Designing a minibinder against an Entamoeba ubiquitin-conjugating enzyme

The target was a ubiquitin-conjugating enzyme family protein from Entamoeba: MNQASPICRKKISIEMKQCQQQKDPLIIQRFDPNNILNCYYIFIGPKDTPYEGGMYFGKVTLPFDYPFRPPSIEMFTPSGRFKPNQKICISISNFHPETWSPSYNVFSVLMGLLSFMTGTDCGVGSFNDSDSKKRQYAKDSIRWNQGFKLFQDVFPEYC

The starting binder was this sequence: PEYTLEEAEDMVVYRVMDVTVKIKKKGFKEITKENIRKYIIEAGLDEVLDEEDLDKAVDRTYDIVKNGADKESYQILNDIGSYLVEKGDKKLKQ

Here is the predicted structure of the unmutated complex.
């Protein structure tokens, strides 16, 4: 029950290889080699959004029976869009139990979350500050990440 | 085309996922052994499993579904997926 199932381990192994080979301009992801059920990410703030210039650090947590249950997501970096101390409900990222597919992967979840971030829809764990506040968070985000111990451990090359 | 062992193992995972998605769409109450065999062949998993192992995989998958009456959908699918991926990987290493 606390261990990744056989199919979960195999799926994650594939995704880890893809992660090492993929270079996305806006999404950086990195599985925890000591706990494959944790995948960390950085979003690069898209141009022509209030997030431009920002770097937003977070975590995707996979259940032991992934991919048959959806992952959970949180963002640590203050953005004016997600509450830092709350997990973001998968349903607001367009992946909830009724529409989740075992063929989806962590990268597709992250793409969905980034798309949600740039819109204005709200749900559990999300809100909307003013564009002015979001731009200030973007300016502060890199320094905020570098002062966070977990970020230092996961993404030392960004420090 | 010929695959490396690693590529073949990865292909098994994709093929198993396809089977699980089709079983979920069909519904556990409606599923038959004929459906499961069809889905395994459509996914290309029969390229790894010989006839004897294909028959066993169909029977075992059906049993997992029918013996899972008190289980949640995701538990049944995880049991199917874990069984099929281990079966496929074992055959590749022979």
């Amino acid at each position: 029950m606390n261990q990744a199932s056989p199919i979960c381990r195999k799926k994650i192994s594939i995704e880890m290889k893809q992660c090492q080979q993929q270079k996305d301009p806006l999404i950086i992801q990195r599985f925890d080699p000591n706990n494959i059920l944790n995948c960390y990410y950085i979003f690069i703030g898209p141009k022509d959004t209030p997030y431009e210039g920002g770097m937003y650090f977070g975590k995707v947590t996979l259940p032991f029976d992934y991919p048959f249950r959806p992952p959970s997501i949180e963002m640590f970096t203050p953005s004016g869009r997600f509450k830092p101390n709350q997990k973001i409900c998968i349903s607001i990222s367009n992946f909830h139990p009724e529409t989740w597919s075992p063929s989806y992967n962590v990268f597709s979840v992250l793409m969905g979350l980034l798309s949600f971030m740039t819109g204005t829809d709200c749900g559990v764990g999300s809100f909307n500050d003013s564009d002015s506040k979001k731009r200030q968070y973007a300016k502060d985000s890199i320094r905020w990440n570098q002062g966070f111990k977990l970020f230092q451990d996961v993404f030392p090359e960004y420090c | 085309p010929e695959y490396t062992l690693e590529e073949a193992e990865d292909m098994v995972v994709y093929r198993v996922m396809d089977v699980t998605v089709k079983i979920k769409k069909k519904g556990f109450k409606e599923i038959t052994k004929e459906n499961i065999r069809k889905y395994i062949i459509e996914a290309g998993l029969d390229e790894v499993l010989d006839e004897e192992d294909l028959d066993k995989a169909v029977d075992r998958t059906y049993d997992i579904v029918k013996n899972g009456a008190d289980k949640e959908s995701y538990q049944i699918l995880n049991d199917i997926g874990s069984y099929l991926v281990e079966k496929g990987d074992k055959k590749l290493k022979q």

All structures and changes in binding described here were predicted by computer rather than measured.

The binder bearing Y14→L + V19→T + I40→L + E72→G was predicted to fall far short of its parent, the starting design. No reliable bound structure emerged. Of these four binder residues, only Y14 had held steady contacts, resting against the target's I14 and hydrogen bonding to its Q18. Leucine cannot make that bond, which made it a natural suspect, although the other edits could have disturbed the fold.

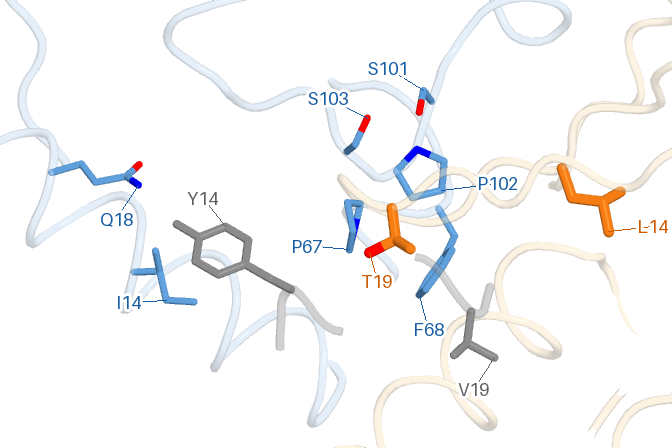
V19→T and Y14→L are laid onto the parent's pose near target I14, Q18 and P102, with old side chains in gray, new ones in orange and target residues in blue. Throughout, dashed lines are the polar contacts of just the one model drawn; the description keeps to bonds found in a majority of the models.

Once Y74→I was introduced, the predicted interaction weakened sharply, and the binder had no dependable pose. The tyrosine, on the binder's fourth helix, had lain against F68 and R69 in a target loop. A flat ring suits both a phenylalanine and the planar end of an arginine, and a short, branched isoleucine probably could not cover the same surface.

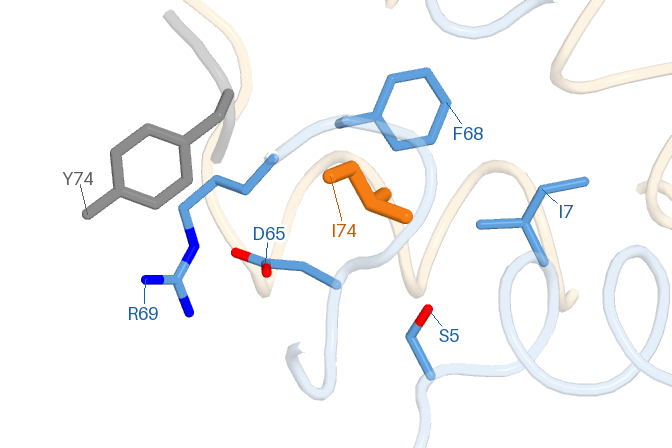
Y74→I is laid onto the parent's pose beside target D65, F68 and R69.

With E52→K in place, the binder appeared to match the parent in the predictions. This position, on its third helix, made no lasting contact with the target as either glutamate or lysine. So far from the interface, even a charge reversal seemed to go unnoticed, and we stayed with the starting design.

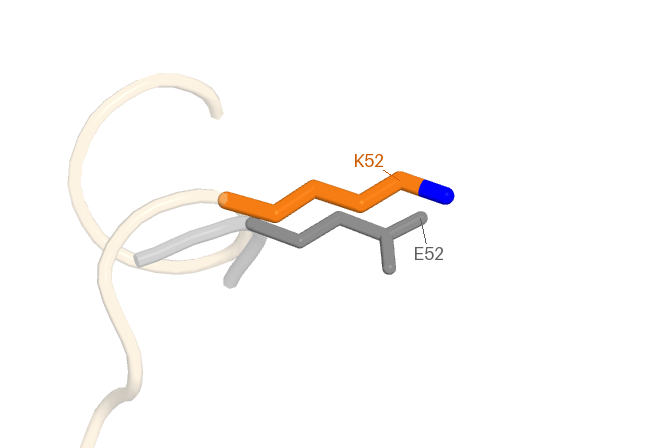
E52→K is shown with no target residue close enough to draw.

In the model, M17→F appeared to compromise binding severely. Methionine, on the binder's first helix, had nestled among target I7, P67, F68 and P102. Phenylalanine kept those partners and added K11. Elsewhere, binder E9 gained a salt bridge to target K10, while binder E86 left target P6. These contacts hardly explained the loss, though a large, rigid ring may have fitted the hydrophobic patch poorly.

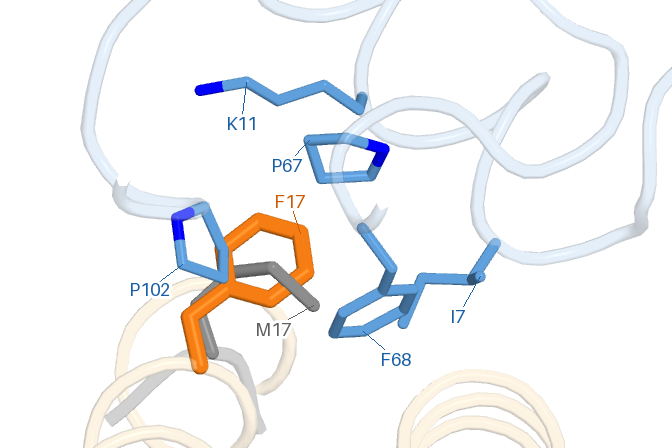
M17→F is shown among target I7, K11, P67, F68 and P102.

The modelled interface after A8→Q + Y74→H + S82→N + K93→R was plausibly more stable, and this mutant became the parent. Binder positions 8 and 93 remained out of steady contact. Histidine at 74 kept a ring against target F68 and R69 and added a hydrogen bond to D65. Asparagine at 82 preserved serine's contact with target P6 and its bond to the backbone of I7, and also leaned against I7.

Further along, binder K24 picked up a hydrogen bond to the backbone of target W100, while binder E6 and E86 lost their packing against target K17 and P6, respectively. With four edits arriving together, we could not credit any one of them.

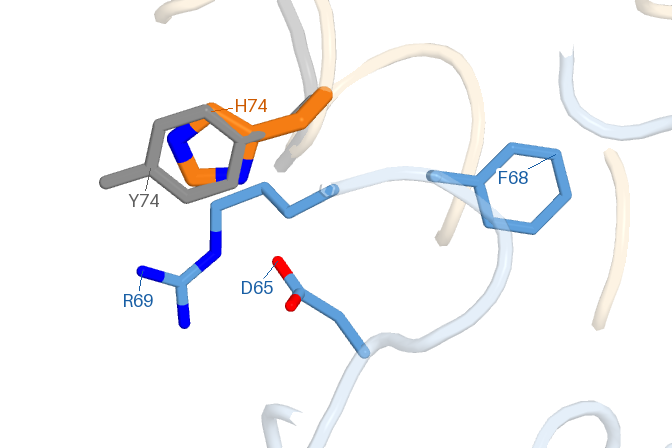
Y74→H is shown beside target D65, F68 and R69.

The mutant bearing E6→T + Y14→R + V21→I + G81→S underperformed the new parent by a wide predicted margin. Threonine gave up the salt bridge to target K17. Arginine abandoned target I14 and Q18 and merely grazed S103. Isoleucine still met target P102, and serine pressed on I7 and F68, where glycine had left room. Binder K24 also lost its bond to target W100, and binder N82 its packing on I7. Lost anchoring and new crowding were both possible causes.

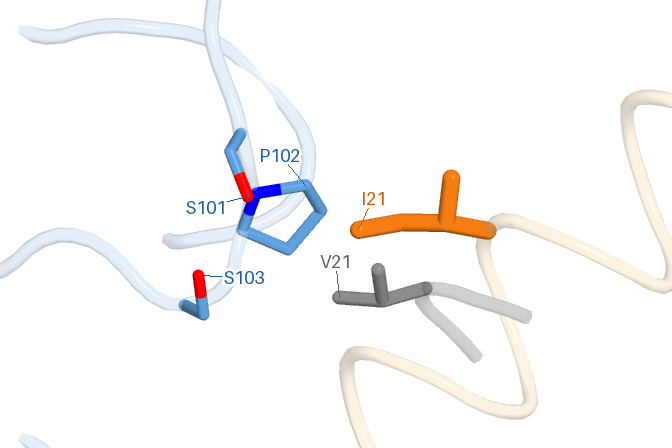
V21→I is shown beside target S101, P102 and S103.

Once E6→I + V21→A + L77→K + D89→Y was introduced, the computed interaction weakened drastically, with no convincing pose. The edits removed the acids that had paired with target K17 and K10, shrank the valine that had met P102, and put a charge where leucine had met F68. Several of these could have hurt, and we could not separate them.

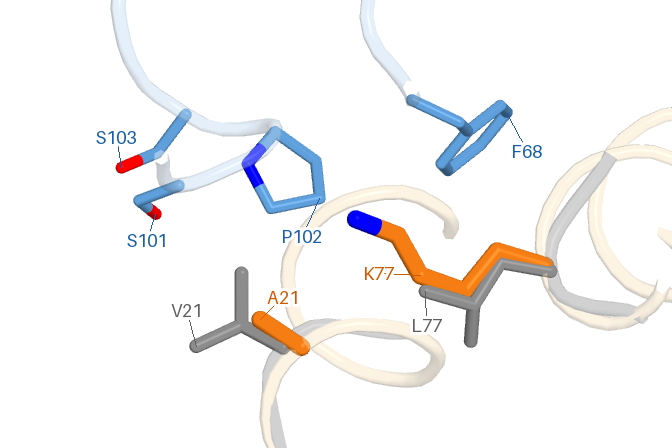
L77→K and V21→A are laid onto the parent's pose near target F68 and P102.

With E6→A alone, the binder was predicted to match the parent, which we kept. Alanine lost the salt bridge to target K17 and made no steady contact in its place. That bridge therefore looked dispensable, perhaps because binder D10 also paired with K17. Its loss alone was unlikely to explain the two preceding results.

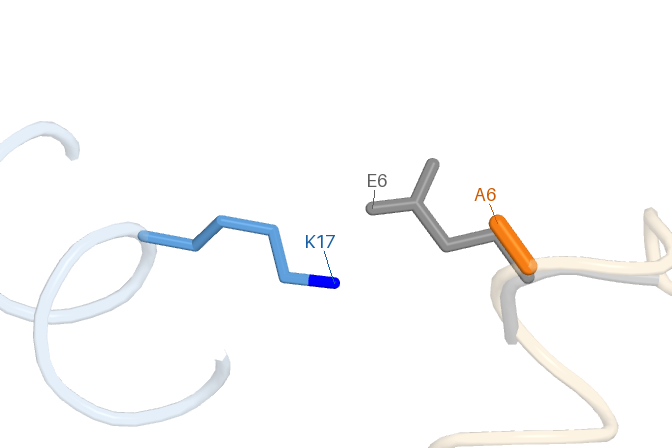
E6→A is shown beside target K17.

According to the predictions, D10→I + T20→I + V21→Y + H74→N compromised binding heavily, and no trustworthy complex formed. Binder D10 had touched target I14 and paired with K17, T20 had met F68, V21 had met P102, and H74 had contacted D65, F68 and R69. Losing both an acid and a ring while adding bulk in between offered several explanations.

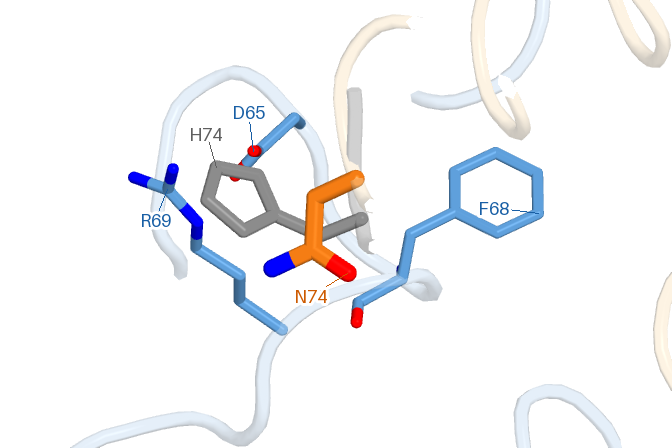
H74→N is shown near target D65, F68 and R69.

The modelled interface after T20→Y + V21→N + H74→R + L77→N was plausibly far less stable, and the binder's placement was uncertain. Binder positions 20, 74 and 77 had all surrounded target F68, and 21 had rested on P102. Polar asparagines replaced two hydrophobic side chains, and arginine brought a positive charge to a position neighboring target R69. Together, they probably spoiled a largely nonpolar fit.

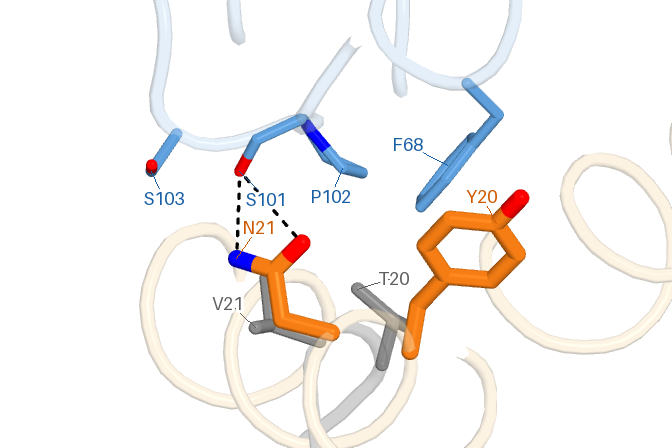
T20→Y and V21→N are shown near target F68, P102 and S103.

The binder bearing M17→I outperformed the parent in the predictions and took its place. Isoleucine kept target P67 and P102, gained K11, and let go of I7 and F68, while binder N82 also stopped packing against I7. The contacts alone did not explain the gain, since phenylalanine had reached K11 too. My inference was that a compact, branched side chain fitted here better than a flexible methionine or a bulky ring.

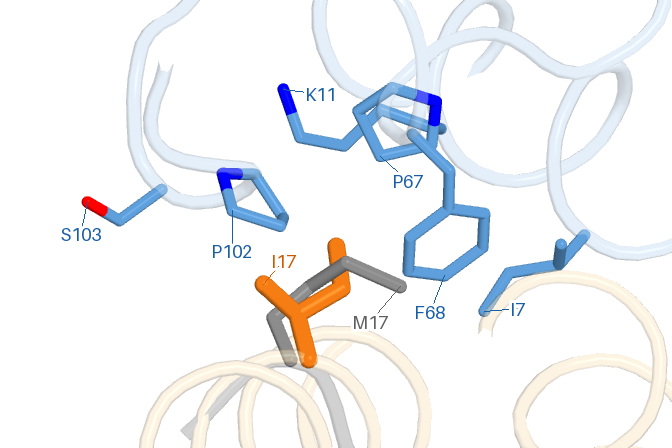
M17→I is shown among target I7, K11, P67, F68 and P102.

Once D10→V was introduced into that parent, the predicted interaction weakened greatly, leaving no credible pose. Aspartate had lain against target I14 and formed a salt bridge with K17. Valine might suit the isoleucine, but it offers a lysine no countercharge. Of the binder's two acids facing K17, this one appeared to matter much more.

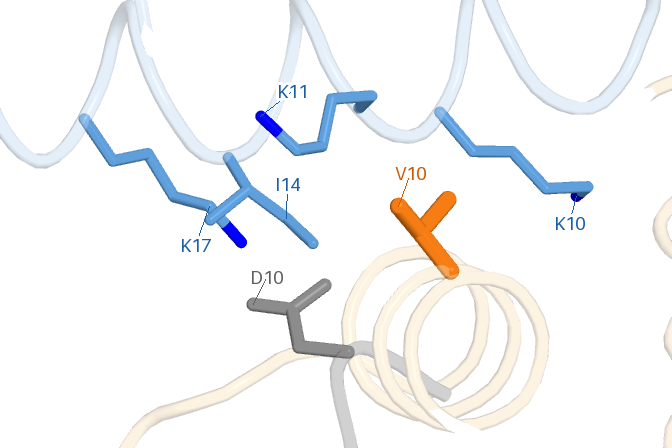
D10→V is laid onto the parent's pose near target K10, I14 and K17.

With D10→K + V16→A + N78→Y + D89→E in place, the binder appeared to do far worse than the parent in the model. Lysine still touched target I14 but lost the bridge to K17, and alanine lost a faint contact with I7. Tyrosine lay against target S5, D65 and F68 without asparagine's hydrogen bond to S5. Glutamate kept the bridge to target K10, while binder N82 slipped off P6. The charge reversal at 10 was a likely contributor, given the valine result.

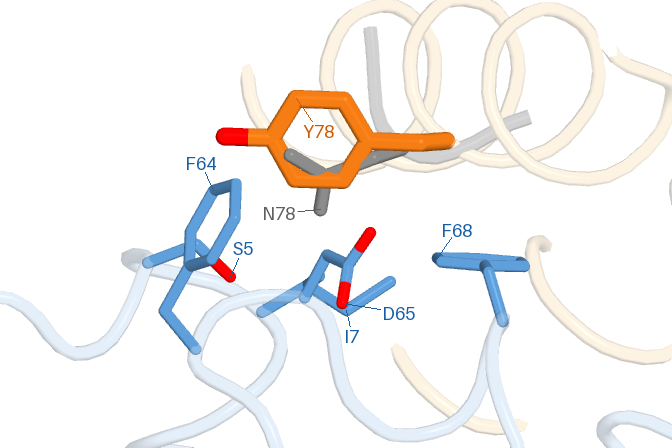
N78→Y is shown beside target S5, D65 and F68.

In the calculations, E6→H + L77→M + V85→P + E86→M appeared to damage binding badly, and no reliable pose remained. Binder E6 had engaged target K17, L77 had met F68, and V85 had met K10, whereas E86 had no steady partner. Proline cannot donate a backbone hydrogen bond and may have bent the fourth helix, though it was not tested alone.

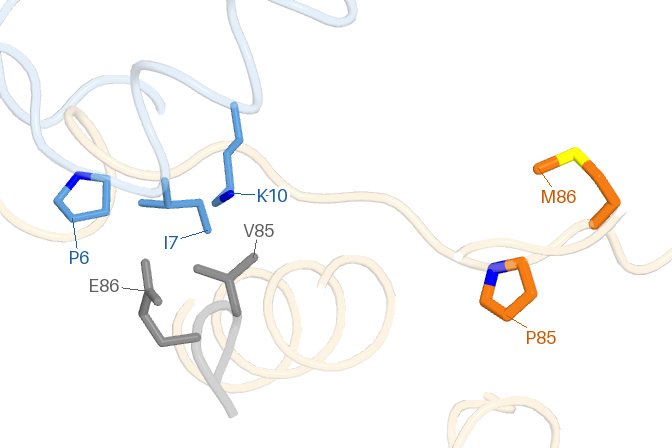
E86→M and V85→P are laid onto the parent's pose near target P6, I7 and K10.

The predicted interface after E6→R + V13→A + K24→E + L77→V was plausibly much less stable. Arginine hydrogen bonded to target S13 but put a like charge beside K17. Alanine kept target K10 while losing K11 and I14, glutamate lost the bond to the W100 backbone, and valine still reached F68. Repulsion, thinner packing and the missing bond could all have contributed.

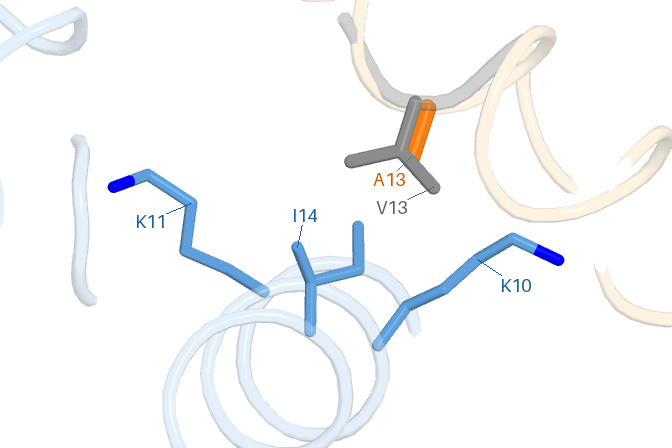
V13→A is shown beside target K10, K11 and I14.

The mutant bearing L77→R was predicted to trail the parent by a long way, with no settled bound structure. Leucine had sat against target F68, and a long, charged side chain was presumably hard to accommodate there. This single edit made the earlier lysine and asparagine at 77 look more suspect as well.

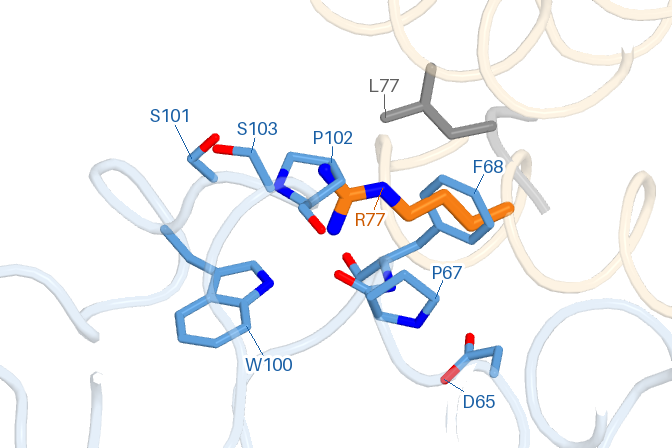
L77→R is laid onto the parent's pose near target P67, F68 and P102.

Once I17→M + V21→K + V48→I + H74→Y was introduced, the modelled interaction weakened markedly. Methionine touched the same target residues as isoleucine, K11, P67 and P102, and binder position 48 stayed out of contact. Tyrosine kept target F68 and R69 and also touched D65. Lysine at 21 lost target P102, and binder K24 lost its bond to W100. Undoing the favorable edit at 17 and loosening the hold on that target loop probably both counted.

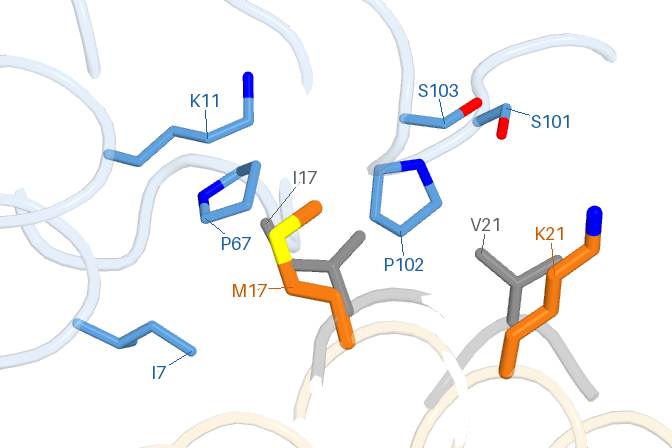
I17→M and V21→K are shown near target K11, P67 and P102.

With H74→Y alone, the binder appeared to match the parent in predicted binding, so histidine stayed. Both rings lay against target F68 and R69, and histidine's earlier bond to D65 was already absent in this parent. Either ring seemed to serve, which suggested that the gain from the quadruple mutant containing Y74→H came from elsewhere, possibly S82→N.

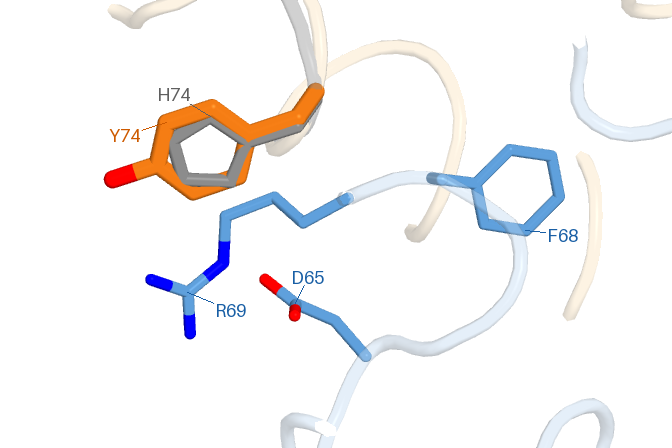
H74→Y is shown beside target D65, F68 and R69.

The best design carried A8→Q + M17→I + Y74→H + S82→N + K93→R. It was predicted to bind far better than the start, with a confidently modelled interface.

Its sequence was: PEYTLEEQEDMVVYRVIDVTVKIKKKGFKEITKENIRKYIIEAGLDEVLDEEDLDKAVDRTYDIVKNGADKESHQILNDIGNYLVEKGDKKLRQ

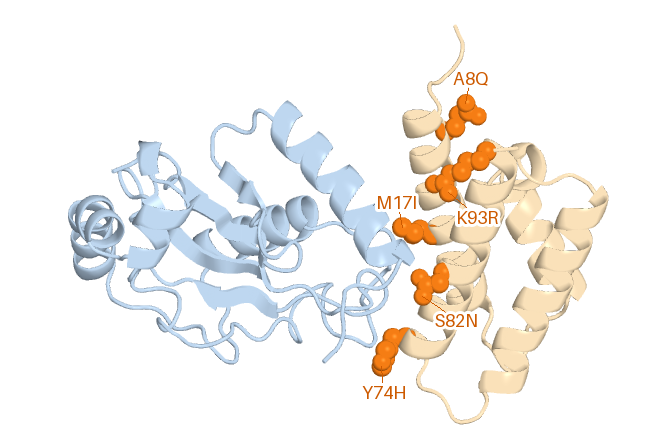
The final complex shows the target in pale blue and the binder in pale orange, with side chains that differ from the start as orange spheres.

So what did this target want? The predictions favored a binder whose first and fourth helices covered the hydrophobic surface around target P67, F68 and P102. Single edits gave the clearest guidance: a compact isoleucine at binder position 17, a histidine or tyrosine ring at 74 against target F68 and R69, leucine at 77 against F68, and aspartate at 10 to meet target K17. The acid at binder position 6 was optional.

With less certainty, the predictions favored keeping binder V13 and Y14 against target I14, T20 against F68, V21 against P102, and V85 and D89 against K10. Binder Y14, K24, N78 and N82 supplied hydrogen bonds to target Q18, the W100 backbone, S5 and the I7 backbone, respectively.

The binder changes to avoid, by these predictions, were a bulky ring at 17, isoleucine in place of the ring at 74, arginine at 77 and loss of the acid at 10. Positive charges facing target K17 and a proline within the fourth helix also looked risky, although both were seen only alongside other edits.